# A nanobody against a bacterial nucleotidyltransferase domain

Our target comes from a bacterial polymerase beta nucleotidyltransferase domain-containing protein: MQAQLNTLQINKLCQQNGISYLGLFGSYARGDFTPTSDVDLLVEYKTTPSLLEEGRIINQFQDLFKRDIDLVSRKHIKERIKPYILKDLQVLYEER

Our starting nanobody is: EVQLVESGGGLVQAGGSLRLSCVASGIGANVDLMAWYRQPPGNERDWVATILAPVIVYADSVKGRFTVSRDNAKNTLYLQMNSLEPEDTATYYCWDFTRDIWGQGTLVTVSS

A model of the two together, with the target as the first chain:
């Protein structure tokens, strides 16, 4: 029940912002976060937002999670760090 | 000051179920940004699950068996533990990671 409610909130935010993929990685996905850790999110957009639009999207996720957000584009992951991101990755939203 | 109290631990046979509660009390208390940890006898605390509302994340070892939920009216975080195994034996703690406050723990013993 609770997981489905979480899915609805995430789905709405992603759909409103043209997000086709959202994943959680990093310390929150591994369970080794601290009280000051950023929430690391992997994102893919249907249409690339402007810098201003992305700033607003970051603010929406910060309001949702009450934590600072590190938003990383799935299309722009450097190949050297990609295995580390994918190892931890938990999919929160994927447009079908 | 916020305080956390866990309850619901006890002795259960393997394959059984238990539901743990973590009640948050005090001014400003909520259960939106919380985690469950466990400490097996003689070992360090292991991460079990996190609620980063509205997202809930589980350690691989408990996925599909444990479920986190909340009752915001009661400021209570729950851990429903199903299909328990002897390896789940531990003292279970809730953690408010924004305030860095831990509960005192509740002991779960799973017998074979």
């Amino acid at each position: 029940m609770q997981a489905q409610l979480n899915t609805l909130q995430i789905n709405k935010l992603c759909q409103q912002n043209g997000i086709s993929y959202l994943g959680l990685f990093g310390s929150y996905a591994r369970g080794d976060f601290t009280p000051t850790s950023d929430v690391d999110l992997l994102v893919e957009y249907k249409t690339t937002p402007s810098l201003l639009e992305e700033g607003r999207i970051i603010n929406q996720f910060q309001d949702l999670f009450k934590r600072d957000i590190d938003l990383v584009s799935r299309k722009h992951i450097k190949e050297r760090i990609k295995p580390y991101i994918l190892k931890d990755l938990q999919v929160l939203y994927e447009e079908r | 000051e916020v305080q956390l109290v866990e309850s619901g631990g006890g002795l259960v046979q393997a394959g059984g179920s238990l539901r743990l509660s973590c009640v948050a009390s005090g001014i400003g208390a909520n259960v939106d940004l919380m985690a469950w940890y466990r400490q097996p006898p003689g070992n360090e605390r292991d991460w079990v699950a996190t609620i980063l509302a509205p997202v809930i994340v589980y350690a691989d070892s408990v996925k599909g068996r444990f479920t986190v939920s909340r009752d915001n009216a009661k400021n209570t975080l729950y851990l429903q533990m199903n299909s328990l195994e002897p390896e789940d034996t531990a003292t279970y703690y809730c953690w408010d990671f924004t305030r860095d406050i831990w509960g005192q723990g509740t002991l779960v013993t799973v017998s074979s």

Residues are numbered sequentially along each chain, without an antibody numbering scheme. All the structures and binding effects we discuss are computed, and none is measured.

Let's look at the site. The nanobody's CDR2 lies against a largely hydrophobic patch of the target, including helical residues I10, Y28, L64 and F65 and strand residues V39 and L92. CDR3 meets a target loop carrying F33 and P35, framework residues lie near the target's G31, and CDR1 faces its K66. Each trial makes one replacement in the nanobody and is compared with the incumbent, the best design so far.

## CDR2 and the aromatics of CDR3

We begin with A53→S, at a CDR2 alanine that only grazes the target's L64 and F65. The variant is expected to bind about equally well, so the incumbent stays. Serine makes the same glancing contact, suggesting that a small hydroxyl fits but finds little to do.

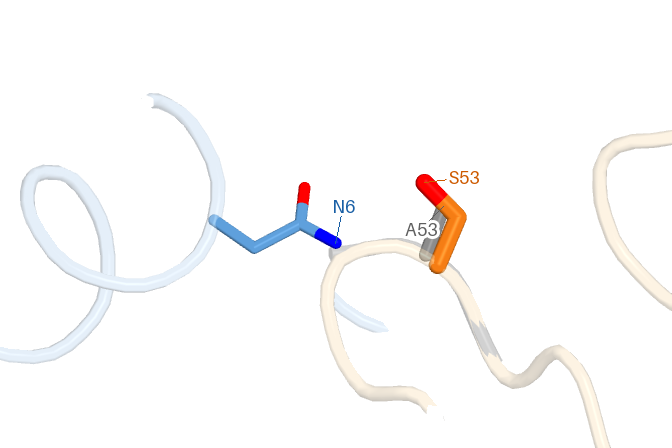
A53→S near target N6, with the old side chain gray, the new one orange and the target blue, as in all close-ups. In every panel, a dashed line is a polar contact in that particular model; some don't hold up in repeat predictions, and the text doesn't count them.

Next door, we try L52→A. This leucine rests against the target's Y28, V39, F65 and R67. We get what is expected to be a much weaker binder, with no reliable pose. A methyl group probably leaves empty the space that leucine fills.

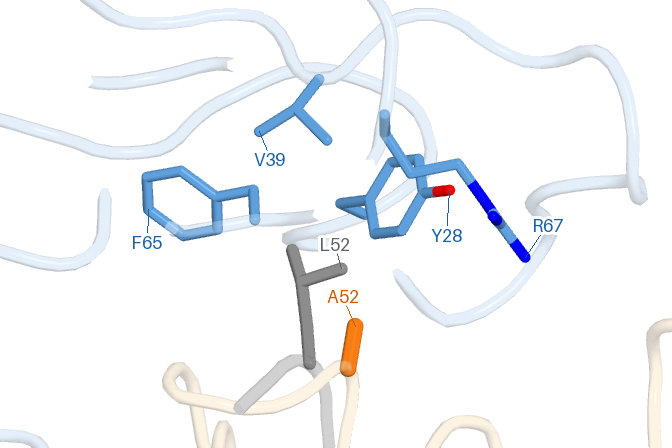
L52→A with target Y28, V39, F65 and R67.

Over in CDR3, W95→F changes a tryptophan lying on the target's F33 and P35. The result is expected to be a weaker binder. Its placement is uncertain, but the smaller ring may cover too little of that loop.

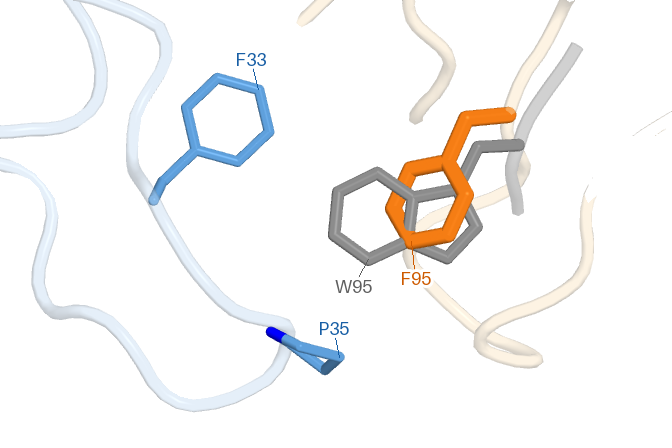
W95→F with target F33 and P35.

L52→K returns us to the leucine among the target's Y28, V39, F65 and R67. Predicted binding falls sharply, and no pose can be trusted. Lysine has length to offer, but its charge would presumably be costly in such greasy surroundings.

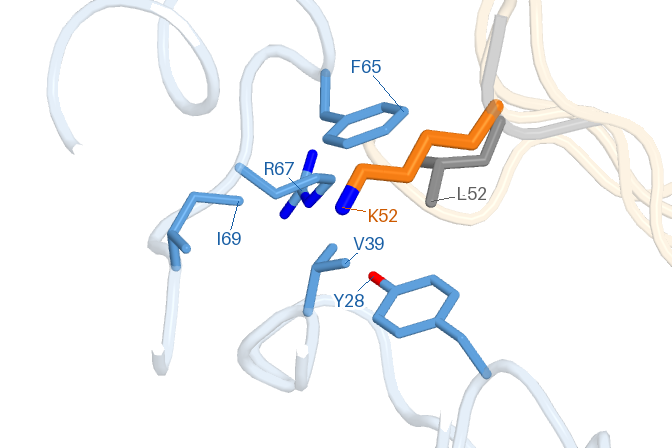
L52→K, laid onto the earlier pose, with target Y28, V39, F65, R67 and I69.

Now consider F97→S, which removes a CDR3 ring touching the target's Y28 and F33. Expected binding is essentially unchanged, and we keep the incumbent. Serine retains only the F33 contact. Meanwhile, the nanobody's T50 gains a hydrogen bond to the target's Y28 backbone, its T98 gains one to R67, and its L33 reaches R67 too. These additions may offset the missing ring.

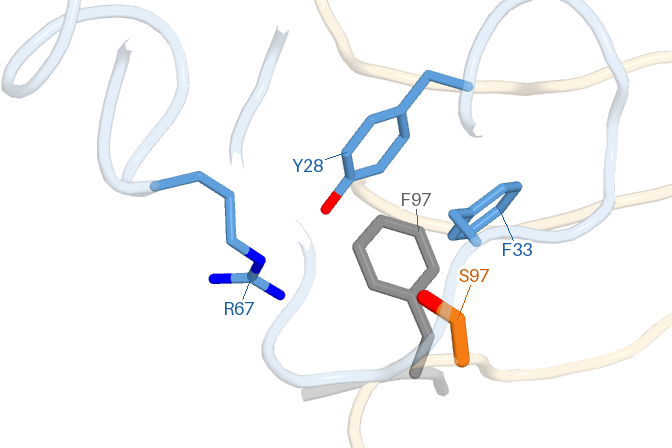
F97→S with target Y28, F33 and R67.

## The edges of the CDR2 patch, and CDR1

I56→R replaces a CDR2 isoleucine that has no consistent contact with the target. This variant is expected to be a stronger binder, and it becomes the incumbent. The backbone of R56 now hydrogen-bonds to the target's Q90. The nanobody's L33, L52 and A53 pick up target R67, L24 and F65 respectively, while its V55 loses I10. Since the new bond uses backbone, the benefit may come from how the loop sits rather than from arginine's charge.

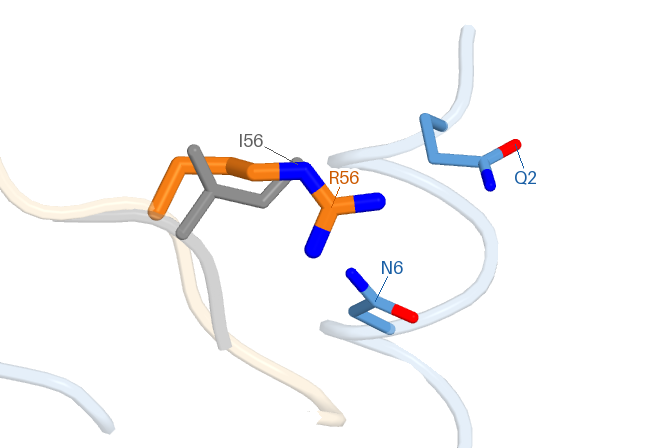
I56→R with target Q2 and N6.

In CDR1 we try L33→H, where the leucine leans on the target's R67. The prediction is a tie, so leucine stays. Histidine touches target K66 and R67 and hydrogen-bonds to R67 and the F65 backbone. The nanobody's F97 and T98 also engage R67, but its D32 loses a salt bridge to K66, and its L52 and A53 give up their recent gains. It looks like an even trade.

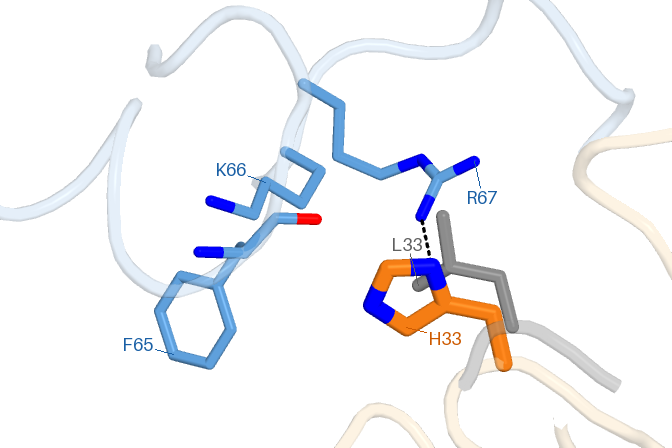
L33→H with target F65, K66 and R67.

What about V57→S? In the incumbent, this CDR2 valine sits against the target's L24 and A29. A far weaker binder is expected, and the model cannot place it with confidence. A small polar side chain is probably a poor partner for these nonpolar residues.

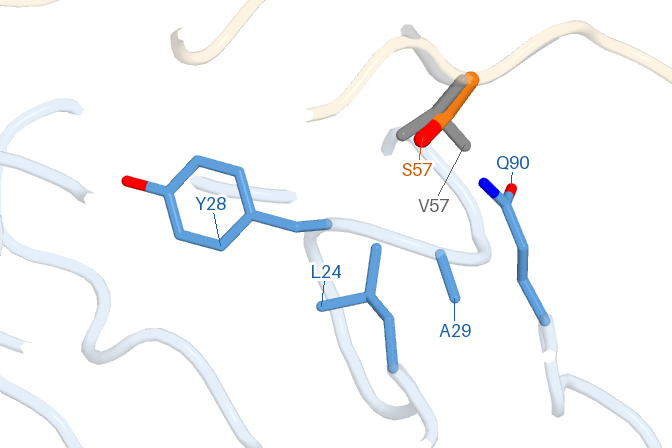
V57→S, laid onto the earlier pose, with target L24, Y28, A29 and Q90.

P54→V changes a CDR2 proline that contacts the target's N6, I10, L64 and F65, with a backbone hydrogen bond to N6. We have a new incumbent, expected to be a stronger binder. Valine keeps all these interactions, and the nanobody's L52 loses target L24, so the contacts don't explain the gain. Perhaps valine frees the backbone while staying compact and nonpolar.

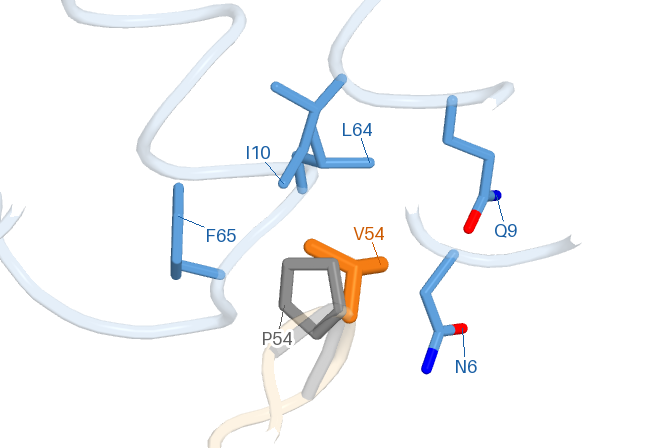
P54→V with target N6, Q9, I10, L64 and F65.

## Small side chains in CDR2

At the base of CDR2, T50→I alters a threonine touching the target's F33. The variant is expected to be a much weaker binder. Isoleucine still touches F33, so the contacts offer no explanation; extra bulk or the missing hydroxyl could be responsible.

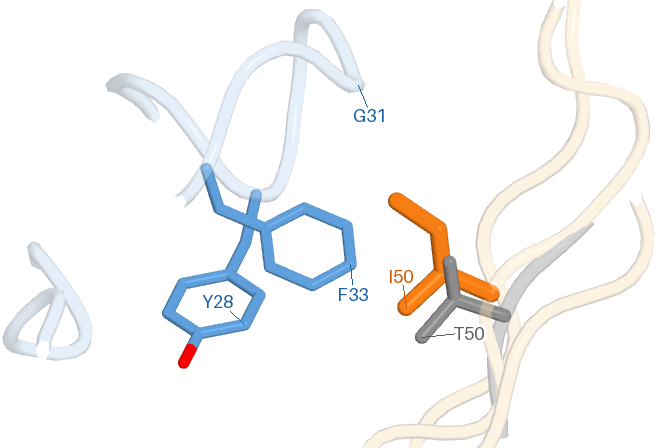
T50→I with target Y28, G31 and F33.

A53→L enlarges the alanine that now rests on the target's F65. Expected binding drops steeply, and we get no dependable pose. Since serine was tolerated here in the starting design, lack of room is the likely problem.

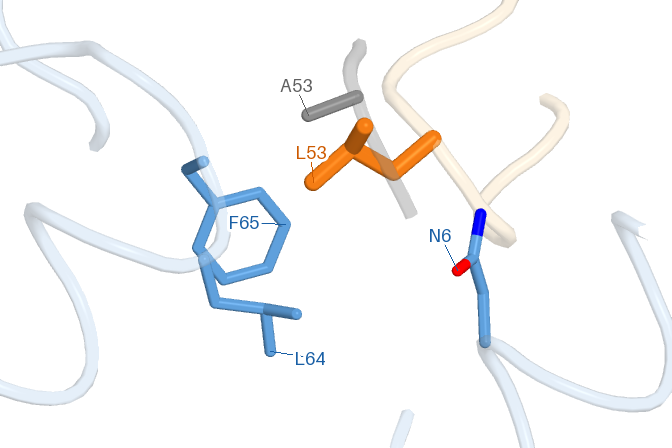
A53→L with target N6, L64 and F65.

We revisit the threonine beside target F33 with T50→L. This one is expected to be a weaker binder. Leucine reaches both Y28 and F33 on the target, and the nanobody's W47 gains F33. However, hydrogen bonds disappear between nanobody Y37 and the target's G31 backbone, and between the V54 backbone and target N6. Both replacements at position 50 suggest that a larger, purely nonpolar side chain disturbs the fit.

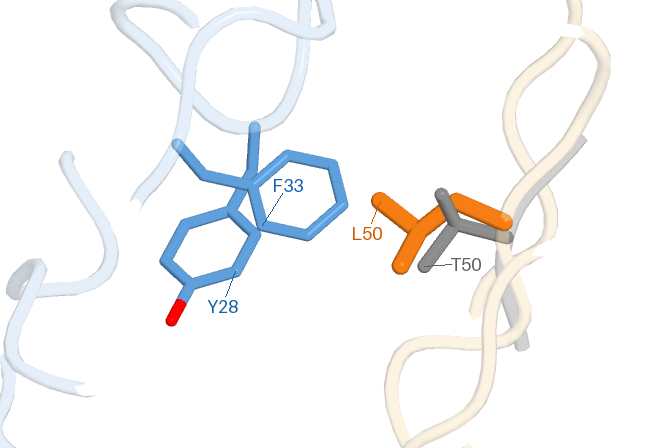
T50→L with target Y28 and F33.

## Charge at the interface

D32→W replaces the CDR1 aspartate that lies against the target's K66 and forms a salt bridge with it. The prediction is for a far weaker binder. Tryptophan still touches K66 but cannot pair with its charge, and the nanobody's R56 loses its backbone bond to target Q90. The salt bridge also vanished with L33→H at no net cost, so the ring's bulk may share the blame.

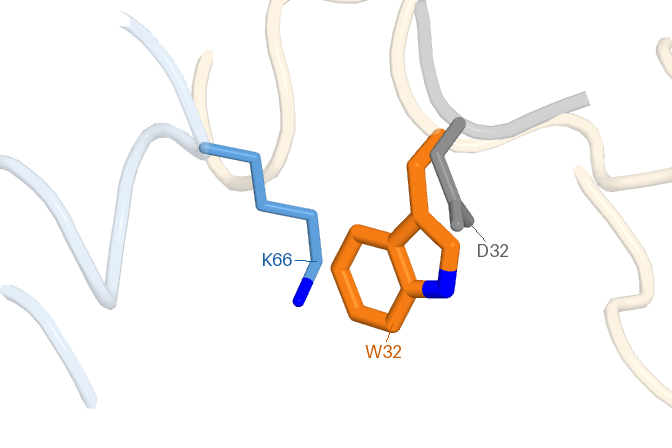
D32→W with target K66.

With V54→E, we put a charge where valine meets the target's N6, I10, L64 and F65. Here a weaker binder is expected. Glutamate touches target T7 and Q9 and hydrogen-bonds to T7 and the I10 backbone, but leaves L64 and F65; the nanobody's L33 also loses target R67. The new polar interactions apparently fail to repay the lost hydrophobic packing.

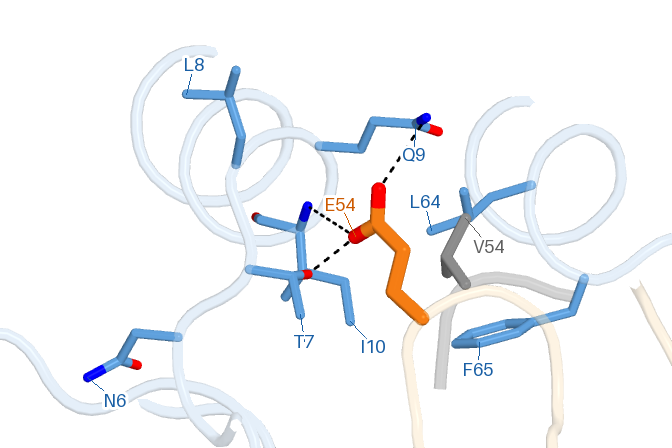
V54→E with target N6, T7, Q9, I10, L64 and F65.

## Along the CDR2 loop

L52→N tests the leucine now nestled against the target's Y28, V39 and F65. It yields what is expected to be a much weaker binder, without a credible pose. Asparagine is close to leucine in size, which suggests that nonpolar character matters as well as volume.

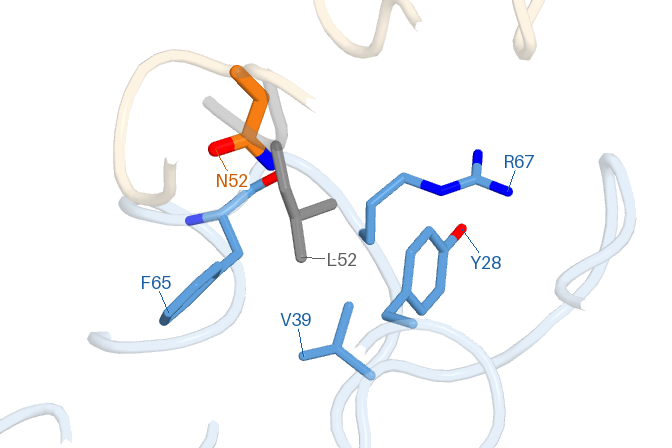
L52→N, laid onto the earlier pose, with target Y28, V39, F65 and R67.

L52→Y offers those same target residues an aromatic ring. This too is expected to be a far weaker binder, and its placement is unresolved. Tyrosine may be too long and rigid. Across alanine, lysine, asparagine and tyrosine, the simplest reading is that this spot needs both leucine's shape and its hydrophobicity.

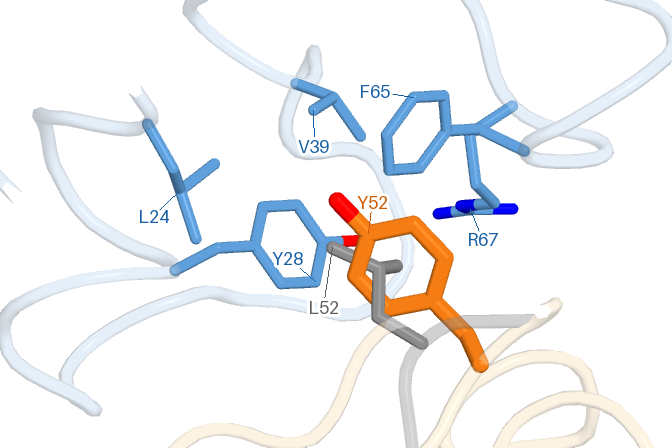
L52→Y, laid onto the earlier pose, with target L24, Y28, V39, F65 and R67.

V55→L adds one carbon to a valine contacting the target's F65 and L92. The variant is expected to be a weaker binder. Leucine keeps both partners, and the nanobody's W47 and A53 gain target A29 and K66 respectively. Yet its L52 comes away from V39 and F65, and its R56 loses the bond to Q90. The longer side chain probably shifts the loop out of its seat.

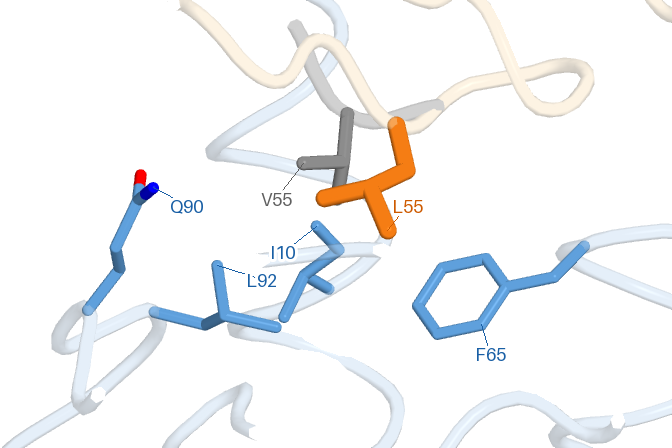
V55→L with target I10, F65, Q90 and L92.

Next comes R56→N. The incumbent's arginine lies on the target's Q2 and A3, with its backbone bonded to Q90. Asparagine is expected to give a stronger binder, and this design takes over as incumbent. The Q90 bond survives, while the Q2 and A3 contacts go, as does the bond from the nanobody's V54 to target N6. Those losses don't account for a gain. Possibly a short polar residue supports the loop's shape with less cost in flexibility.

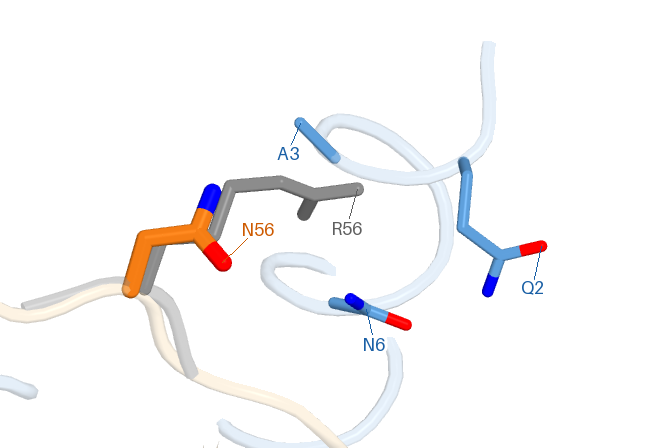
R56→N with target Q2, A3 and N6.

## CDR3 beside the target's F33

We try F97→S again on this incumbent, where the ring still touches the target's Y28 and F33. This time it is expected to be a much weaker binder. Serine keeps F33, loses Y28 and hydrogen-bonds to target R67, as does the nanobody's T98; its W47 and W95 gain target A29 and T34 respectively. The bond from T50 to the target's Y28 backbone, seen in the earlier attempt, is not gained here, which may matter. A replacement that looks neutral in one background can be costly in another.

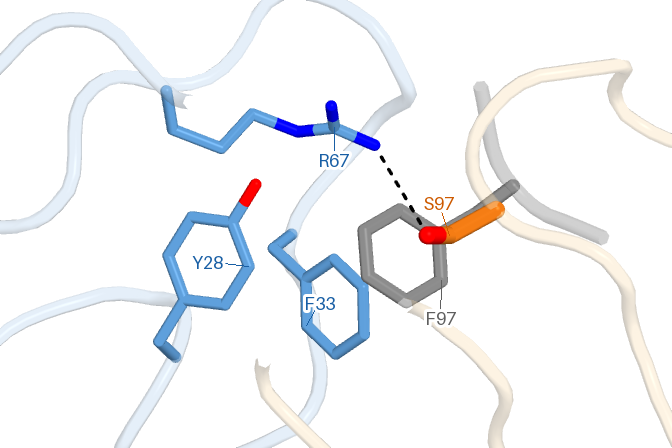
F97→S with target Y28, F33 and R67.

## What this target wants

The best design carries P54→V and I56→N, the latter reached by way of arginine. It has a confidently modelled interface and is expected to be a far stronger binder than the start.

Its sequence is: EVQLVESGGGLVQAGGSLRLSCVASGIGANVDLMAWYRQPPGNERDWVATILAVVNVYADSVKGRFTVSRDNAKNTLYLQMNSLEPEDTATYYCWDFTRDIWGQGTLVTVSS

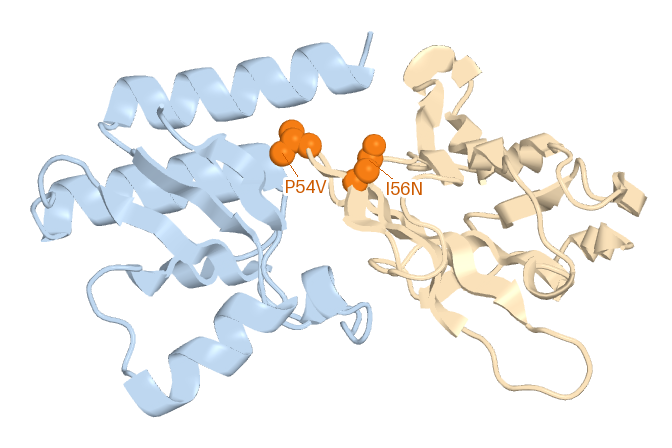
The whole final complex, with the target pale blue, the nanobody pale orange and the side chains that differ from the start as orange spheres.

The predictions favor a closely fitted, hydrophobic CDR2. They call for leucine at 52 against the target's Y28, V39 and F65, and for valines at 54, 55 and 57, facing target I10 and L64, F65 and L92, and A29 respectively. Position 53 should stay small and position 50 should stay threonine. At 56 they favor a polar residue, asparagine best among those tried, with its backbone bonded to target Q90.

Around that core, they favor the nanobody's W95 and F97 over the target's F33, and its D32 opposite K66. Nanobody position 33 accepts leucine or histidine. Framework Y37 and W47 also contact the target around G31, though neither was varied.

What the predictions discourage is polarity or charge at 52, 54 and 57, extra bulk at 32, 50, 52, 53 and 55, and shrinking L52 or the CDR3 aromatics. Against this target, added contacts alone are a poor guide to predicted strength, and preserving the fit of CDR2 appears to matter more.